# Fitting a helical minibinder to a Weissella phage tail assembly chaperone

The surface considered here, on a phage tail assembly chaperone from Weissella, was built mainly of helices and their adjoining loops. Methionines and other nonpolar side chains lay among glutamines, lysines and acidic residues. Its partner was a 66-residue minibinder with two helices.

Target sequence: MNIKVEQLAKKPFEVKGSVKNLKKTYIFQKEMAQMETLTEDNQGIEVFDAMADMIEKLIDYIDTMLHLTDKQREALEDLEQQEVINIAQYIAMKIMGMDDADIKKALSGEEESDEGLVTPEAE

Starting binder sequence: MRREFSPEERRLIRRFIRRSRRRYRRFVRYVSSGGGHDPEDIARFIFRAIALLFAAQLLLFLILRR

In silico complex, binder last:
């Protein structure tokens, strides 16, 4: 499948919808979910270390799934936190079976309006 | 390779993810601009919000892929 991340490359990334990649995606999302409870035990400056670890996991997931070059990984690390999260969510949803149209609508949500469409009736 | 989602499932996923992300972004903006919180508390709130965002996404797909 093709995953287009304009922030990292002009050409889409070729990613296989393999069981291996699906497993990596489940594990990544499970690890992110488990991190919610980790901050309850962290105190002081350890919270910032936990945030850095979370961001690194996001970057590592994206790097691993897209097989980034060092230059592309540097470009990824230079993005805003929200964009890194968006890219990670996009890849995960693609791997789990959604197509680009559905994902873009899900990720851009607040900007989308059914009332704003120029096609008032279904053909 | 994976089973394609039905149109209803796709619509549910889109709406759920969009609403979850909108609430997440509002929460982060509120906490970051709310004032009075220590930087550690702000970081903790944001960290938990991100974790919950992915937890909600994972849970949704597990339910639909049953």

All structures and binding outcomes were computed, and none was checked by experiment. Each step applied one or more swaps to the best design so far, beginning with a sequence that could not be placed reliably on the target.

## Step 1: Arg2→Tyr, Arg14→Tyr and Phe61→His

Arg2→Tyr in the opening loop, Arg14→Tyr in helix 1 and Phe61→His in helix 2 were together predicted to be deleterious. Neither version had a dependable binding position, so contacts could not explain the difference. The starting design stayed.

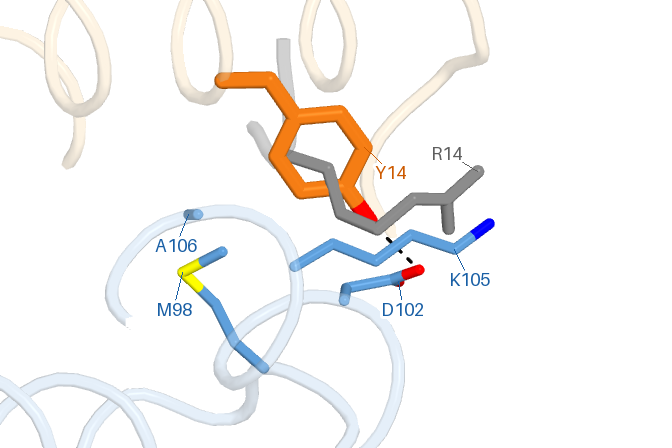
Arg14→Tyr near target Met98, Asp102, Lys105 and Ala106, with the old side chain gray, the new one orange and target residues blue. Here and below, any dashes link polar atoms that lie close in one sampled model; the text goes by what most predictions agree on, which may be fewer bonds.

## Step 2: Arg10→Ser, Arg44→Phe and Leu52→Lys

Combining Arg10→Ser in helix 1 with Arg44→Phe and Leu52→Lys in helix 2 was predicted to be neutral. The binder's placement remained uncertain, so little could be learned about these positions, and the swaps were dropped.

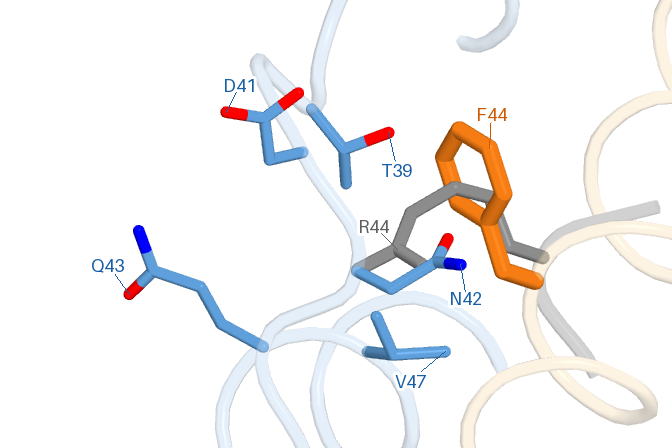
Arg44→Phe with target Thr39, Asn42, Gln43 and Val47.

## Step 3: Arg14→Val

With Arg14→Val in helix 1, the binder was predicted to bind more tightly. It now took up a defined position, with the valine against target Asp102, Lys105 and Ala106. A short, uncharged side chain probably allowed a closer approach than arginine, whose charge may also have repelled the target lysine. The swap was kept.

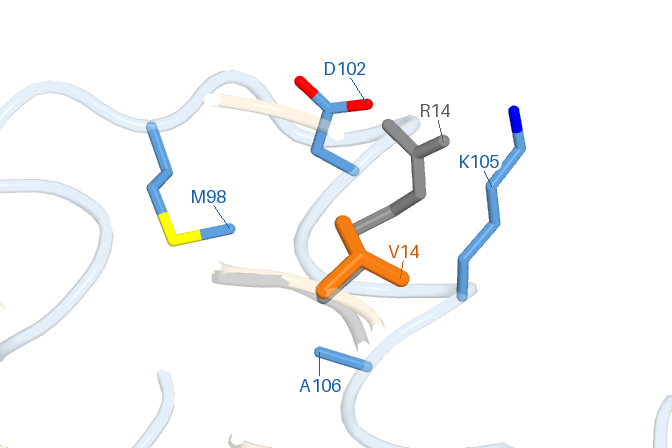
Arg14→Val beside target Asp102, Lys105 and Ala106.

## Step 4: Arg22→Glu, Leu53→Ile and Phe61→His

Arg22→Glu in helix 1, joined by Leu53→Ile and Phe61→His in helix 2, had a strongly negative predicted effect. Binder Arg22 had lacked a steady partner, but Leu53 had rested against target Gln89, and Phe61 against target Met93, Met96 and Met98. The variant no longer docked convincingly. Polar histidine may have suited the methionines poorly, though no swap was isolated.

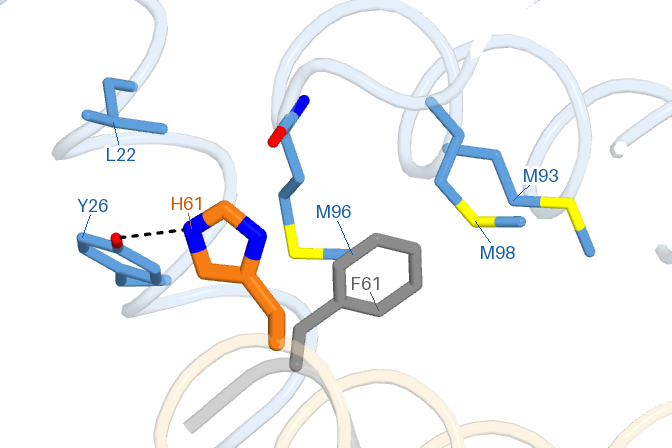
Phe61→His among target Met93, Met96 and Met98.

## Step 5: Ile17→Asn

The helix 1 swap Ile17→Asn underperformed in silico. Isoleucine had lain against target Met93 and Ala106, and with asparagine the binder's position became uncertain. Those nonpolar side chains presumably offered an amide little in return for the water it would have to shed.

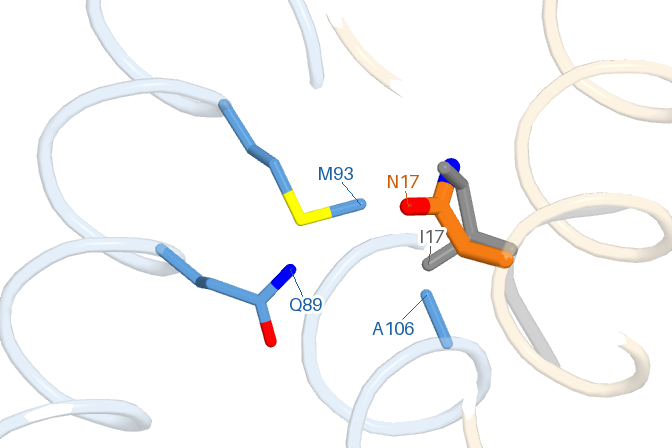
Ile17→Asn with target Gln89, Met93 and Ala106.

## Step 6: Pro39→Arg

Pro39→Arg, near the start of helix 2, was predicted to be neutral. Both side chains only grazed target Phe48, which may explain why so different a residue was tolerated. Elsewhere, binder Arg2 gained contact with target Leu22. The swap was not retained.

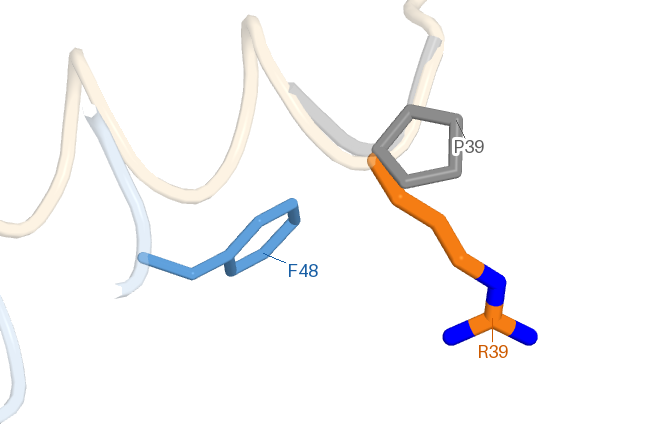
Pro39→Arg next to target Phe48.

## Step 7: Arg10→Tyr

After Arg10→Tyr in helix 1, the design was predicted to bind more weakly. Arginine had formed a salt bridge with target Asp102. Tyrosine still touched that aspartate, reached target Met98 and hydrogen-bonded to the backbone of Gly97, while binder Arg21 lost its packing against target Gln89. The new contacts apparently did not repay the loss of the charge pair in this docked design.

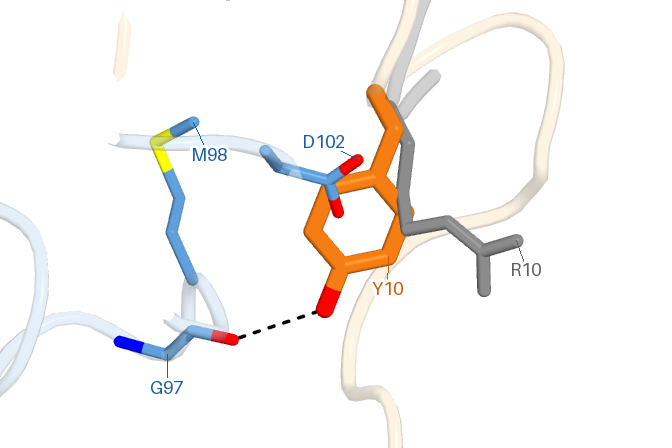
Arg10→Tyr near target Gly97, Met98 and Asp102.

## Step 8: Ile50→Asn

Ile50→Asn, midway along helix 2, was predicted to be highly deleterious. Isoleucine had nestled against target Met54 and Ile85, whereas the variant had no reliable placement. The likely cost was putting a polar amide where hydrophobic side chains had met.

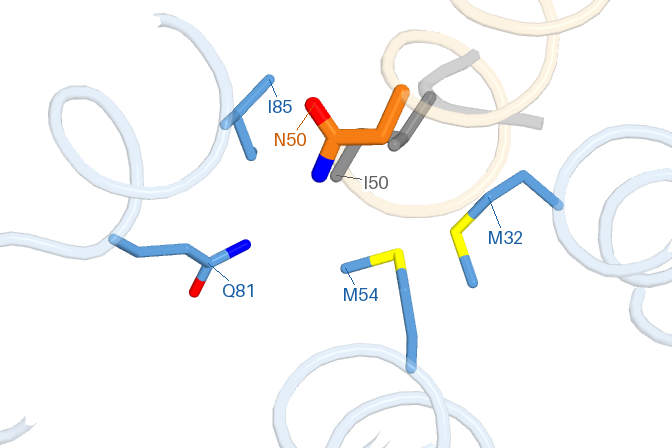
Ile50→Asn with target Met32, Met54, Gln81 and Ile85.

## Step 9: Val14→Phe

The predicted effect of Val14→Phe in helix 1 was strongly negative. The defined arrangement, with valine beside target Asp102, Lys105 and Ala106, was lost. Arginine, tyrosine and phenylalanine here had all accompanied uncertain docking, suggesting too little room for a large side chain.

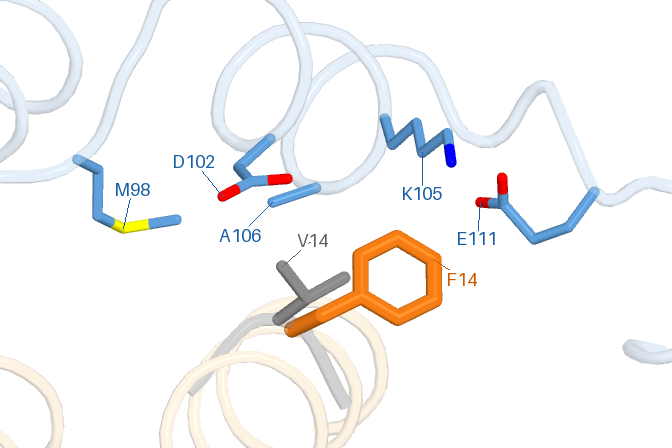
Val14→Phe beside target Asp102, Lys105 and Ala106.

## Step 10: Arg2→Leu, Ser32→Arg and Leu52→Arg

A design carrying Arg2→Leu in the opening loop, Ser32→Arg in helix 1 and Leu52→Arg in helix 2 was predicted to bind much more tightly. Binder Leu2 met target Leu22 and Met96, where arginine had found no lasting partner. Binder Arg52 preserved the leucine's contact with target Glu36 and added a salt bridge to it. Position 32 had no consistent target contact before or after.

Meanwhile, binder Arg48 gave up its own bridge to target Glu36, and binder Arg21 its packing against target Gln89. Both the new hydrophobic contact and the new charge pair were plausible contributors, but their shares could not be separated. All three swaps were carried forward.

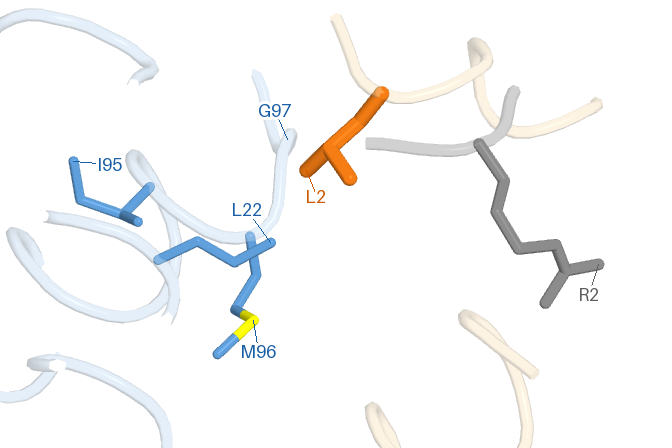
Arg2→Leu with target Leu22, Ile95, Met96 and Gly97.

## Step 11: Ile46→Phe

Ile46→Phe in helix 2 underperformed the best design so far in silico. The ring maintained the contact with target Met51 and extended to Gln81, but binder Arg44 parted from target Thr39. The extra bulk may have disturbed the neighboring fit.

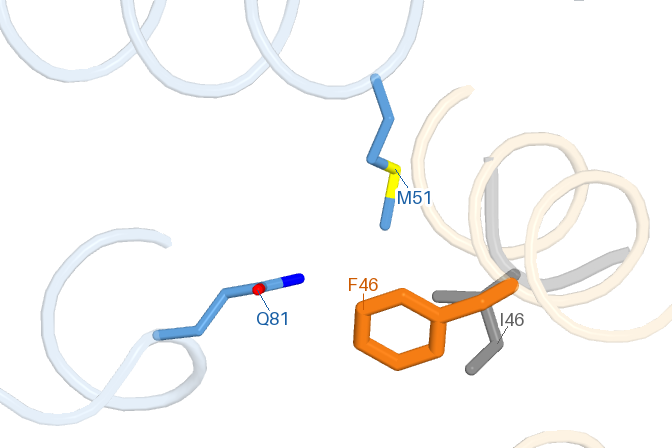
Ile46→Phe near target Met51 and Gln81.

## Step 12: Ile17→Lys

With Ile17→Lys in helix 1, the binder was predicted to bind far more weakly. It could no longer be positioned with confidence. Like asparagine, lysine put a polar group where isoleucine had met target Met93 and Ala106, and burying a full charge would probably cost even more.

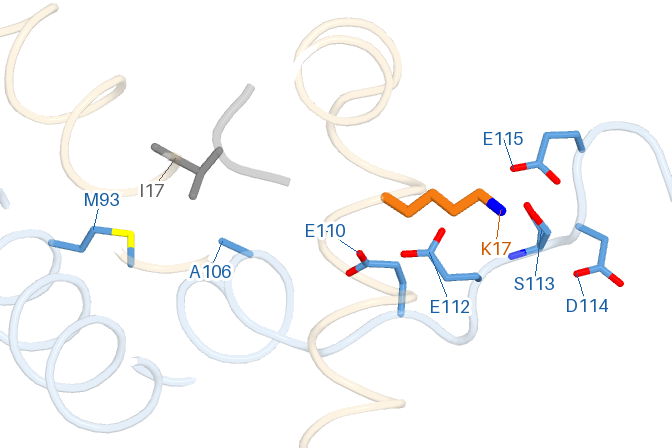
Ile17→Lys, with the variant superimposed on the earlier design's position, near target Met93, Ala106 and Glu110.

## Step 13: Phe47→Ile

Phe47→Ile in helix 2 was predicted to be beneficial. Isoleucine retained contact with target Met35, Ala50, Met51 and Met54 while giving up Leu38 and Thr39. Binder Arg48 regained its salt bridge to target Glu36, binder Ala51 reached target Ala33, and binder Glu40 shifted from target Gly44 to Gln43. Binder Arg44 lost touch with target Thr39.

The smaller hydrophobic side chain may have let the helix settle better, even though it reached less of the target itself. The swap was kept.

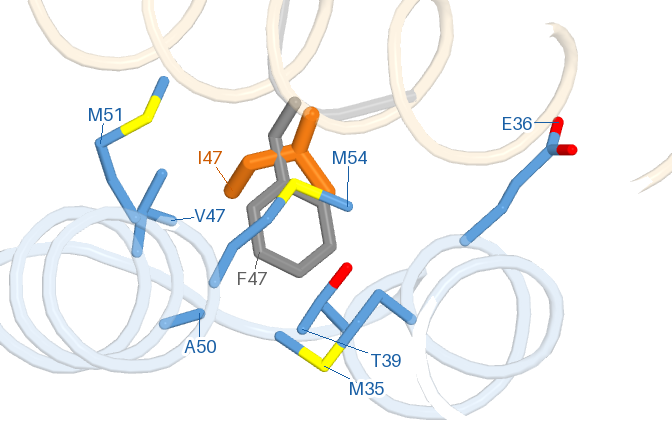
Phe47→Ile among target Met35, Ala50, Met51 and Met54.

## Step 14: Arg65→Leu

At the end of helix 2, Arg65→Leu had a large negative predicted effect. Arginine had hydrogen-bonded to the backbone of target Met96, which a leucine side chain cannot do, and leucine found no stable contact. Binder Leu2 also left target Met96, and binder Phe61 left target Met93. The hydrogen bond may therefore have steadied the surrounding hydrophobic cluster.

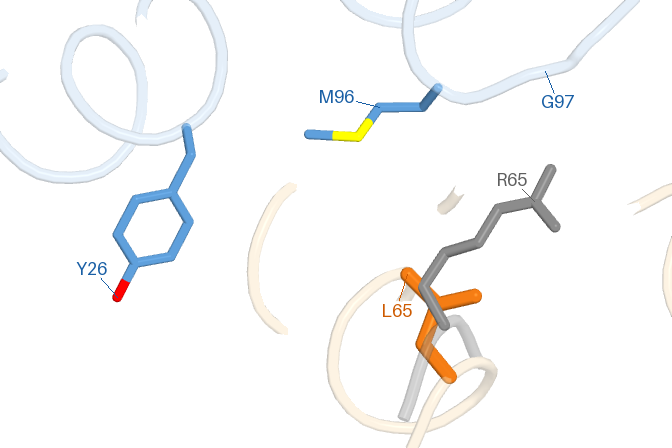
Arg65→Leu with target Tyr26, Met96 and Gly97.

## Step 15: Arg3→Asp, Ser20→Ala and Tyr24→Phe

Together, Arg3→Asp in the opening loop and Ser20→Ala and Tyr24→Phe in helix 1 underperformed in silico. Positions 3 and 20 had no steady target partner in either version. Binder Tyr24 had hydrogen-bonded to target Gln82, whereas phenylalanine merely brushed target Gln82 and Ile85. Binder Gln57 gained contact with target Met93. The missing hydroxyl was a plausible cause, although the other swaps could have contributed.

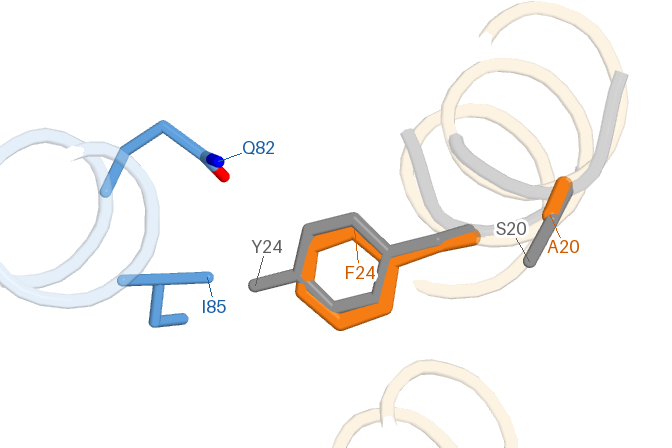
Tyr24→Phe and Ser20→Ala with target Gln82 and Ile85.

## Step 16: Ile46→Phe

Ile46→Phe, now made beside binder Ile47 in helix 2, was predicted to be deleterious. Either side chain touched target Met51. Binder Glu40 traded target Gln43 and Val47 for Gly44 and Phe48, binder Arg44 recovered target Thr39, and binder Arg48 lost its bridge to target Glu36. Even with a smaller neighbor, the ring seemed to shift the helix unfavorably.

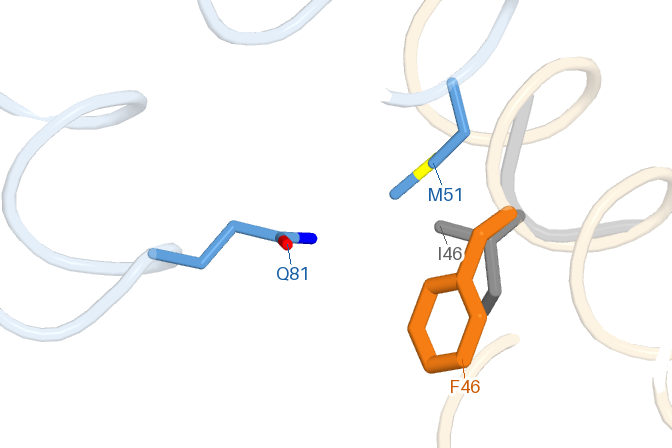
Ile46→Phe beside target Met51 and Gln81.

## Step 17: Ile13→Trp

The helix 1 swap Ile13→Trp underperformed by a wide margin in silico. Tryptophan, like isoleucine, lay against target Met98. However, binder Phe61 exchanged target Met93 and Met98 for Leu22, and binder Gln57 picked up target Met96. The bulky indole may have crowded the phenylalanine away from its methionine partners.

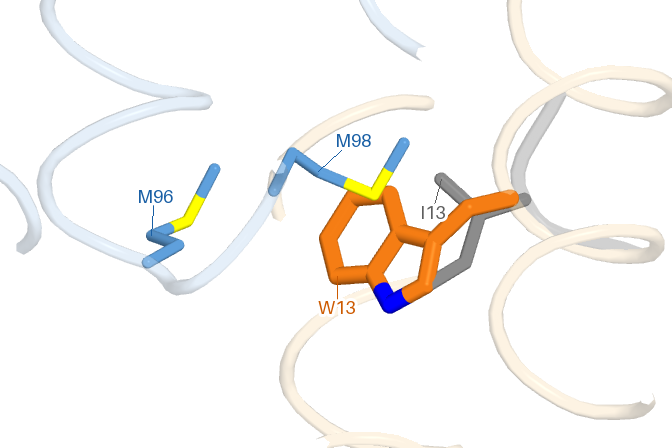
Ile13→Trp near target Met96 and Met98.

## Step 18: Arg21→Phe, Ile46→Val and Leu53→Lys

Arg21→Phe in helix 1, with Ile46→Val and Leu53→Lys in helix 2, gave a design predicted to bind much more weakly. Binder Arg21 had hydrogen-bonded to target Asn86, Gln89 and the backbone of Leu107, while binder Ile46 and Leu53 had touched target Met51 and Gln89, respectively. No trustworthy arrangement emerged for the variant. Phenylalanine could not supply arginine's hydrogen bonds, but the shorter valine or the charged lysine might also have mattered.

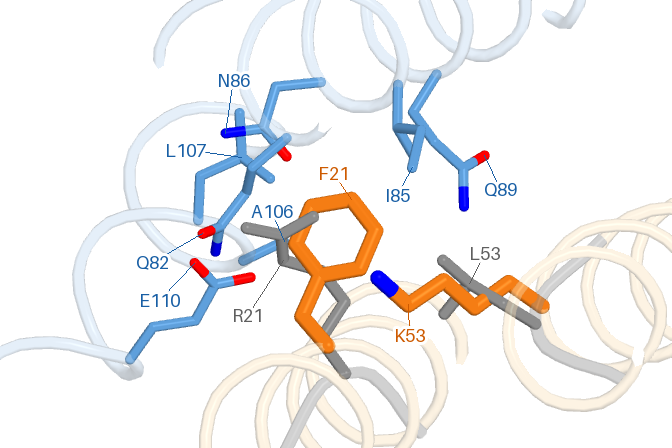
Arg21→Phe and Leu53→Lys with target Asn86, Gln89 and Leu107.

## Step 19: Ile13→Leu, Arg25→Thr and Arg65→Ile

For Ile13→Leu and Arg25→Thr in helix 1 plus Arg65→Ile in helix 2, the predicted effect was strongly negative. Leucine preserved the contact with target Met98, threonine lost arginine's glancing touch on target Gly109 and Glu111, and isoleucine lost the backbone hydrogen bond to target Met96.

Binder Val14, Ile17 and Gln57 gained target Ala106, Met98 and Gln89, respectively, but binder Phe54 left target Ala88, and binder Phe61 left target Met93 and Met98. The resemblance to step 14 pointed to the loss of Arg65, without clearing the other swaps.

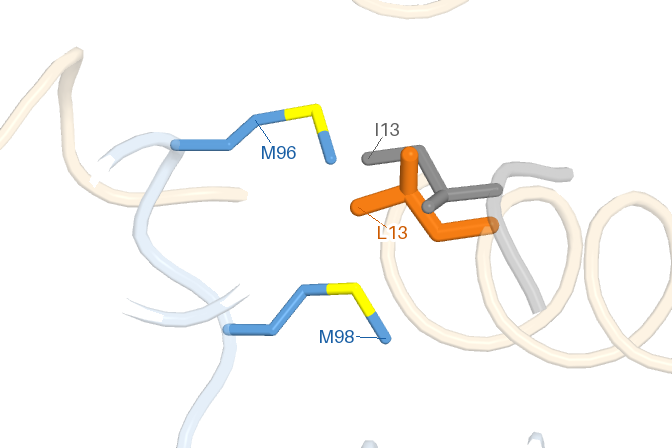
Ile13→Leu beside target Met96 and Met98.

## The resulting design

The best design overall came from step 13 and carried Arg2→Leu, Arg14→Val, Ser32→Arg, Phe47→Ile and Leu52→Arg. It was predicted to bind much more tightly than the starting design, with a confidently modeled interface.

Final binder sequence: MLREFSPEERRLIVRFIRRSRRRYRRFVRYVRSGGGHDPEDIARFIIRAIARLFAAQLLLFLILRR

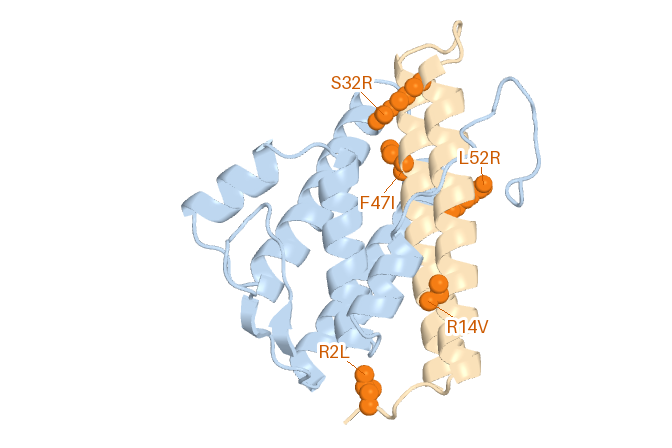
The whole final complex, with the target pale blue, the binder pale orange and side chains that differ from the start as orange spheres.

## What this target wants from a binder

The predictions favored well-fitted nonpolar side chains over two methionine-rich patches. Binder Ile46, Ile47 and Ile50 covered the region around target Met51 and Met54, while binder Leu2, Ile13, Ile17 and Phe61 covered target Met93, Met96 and Met98. Beside the latter patch, compact valine fared best of the residues tried at binder position 14. Binder Phe54 and Leu58 also made broad contact, but were never varied.

The favored design added specific polar partners: binder Arg10 with target Asp99 and Asp102, and binder Arg65 with the backbone of target Met96, both positions supported by single swaps. The bridge from binder Arg52 to target Glu36 and the hydrogen bonds of binder Arg21 and Tyr24 also looked useful, although these residues, like Leu2 and Phe61, were changed only in combinations.

The predictions argued against polar or charged residues at binder position 17, an amide at 50, aromatic bulk at 13, 14, 46 and 47, and giving up the arginines at 10 and 65. Overall, they favored hydrophobic side chains just large enough to fit, bordered by matched charges and hydrogen bonds.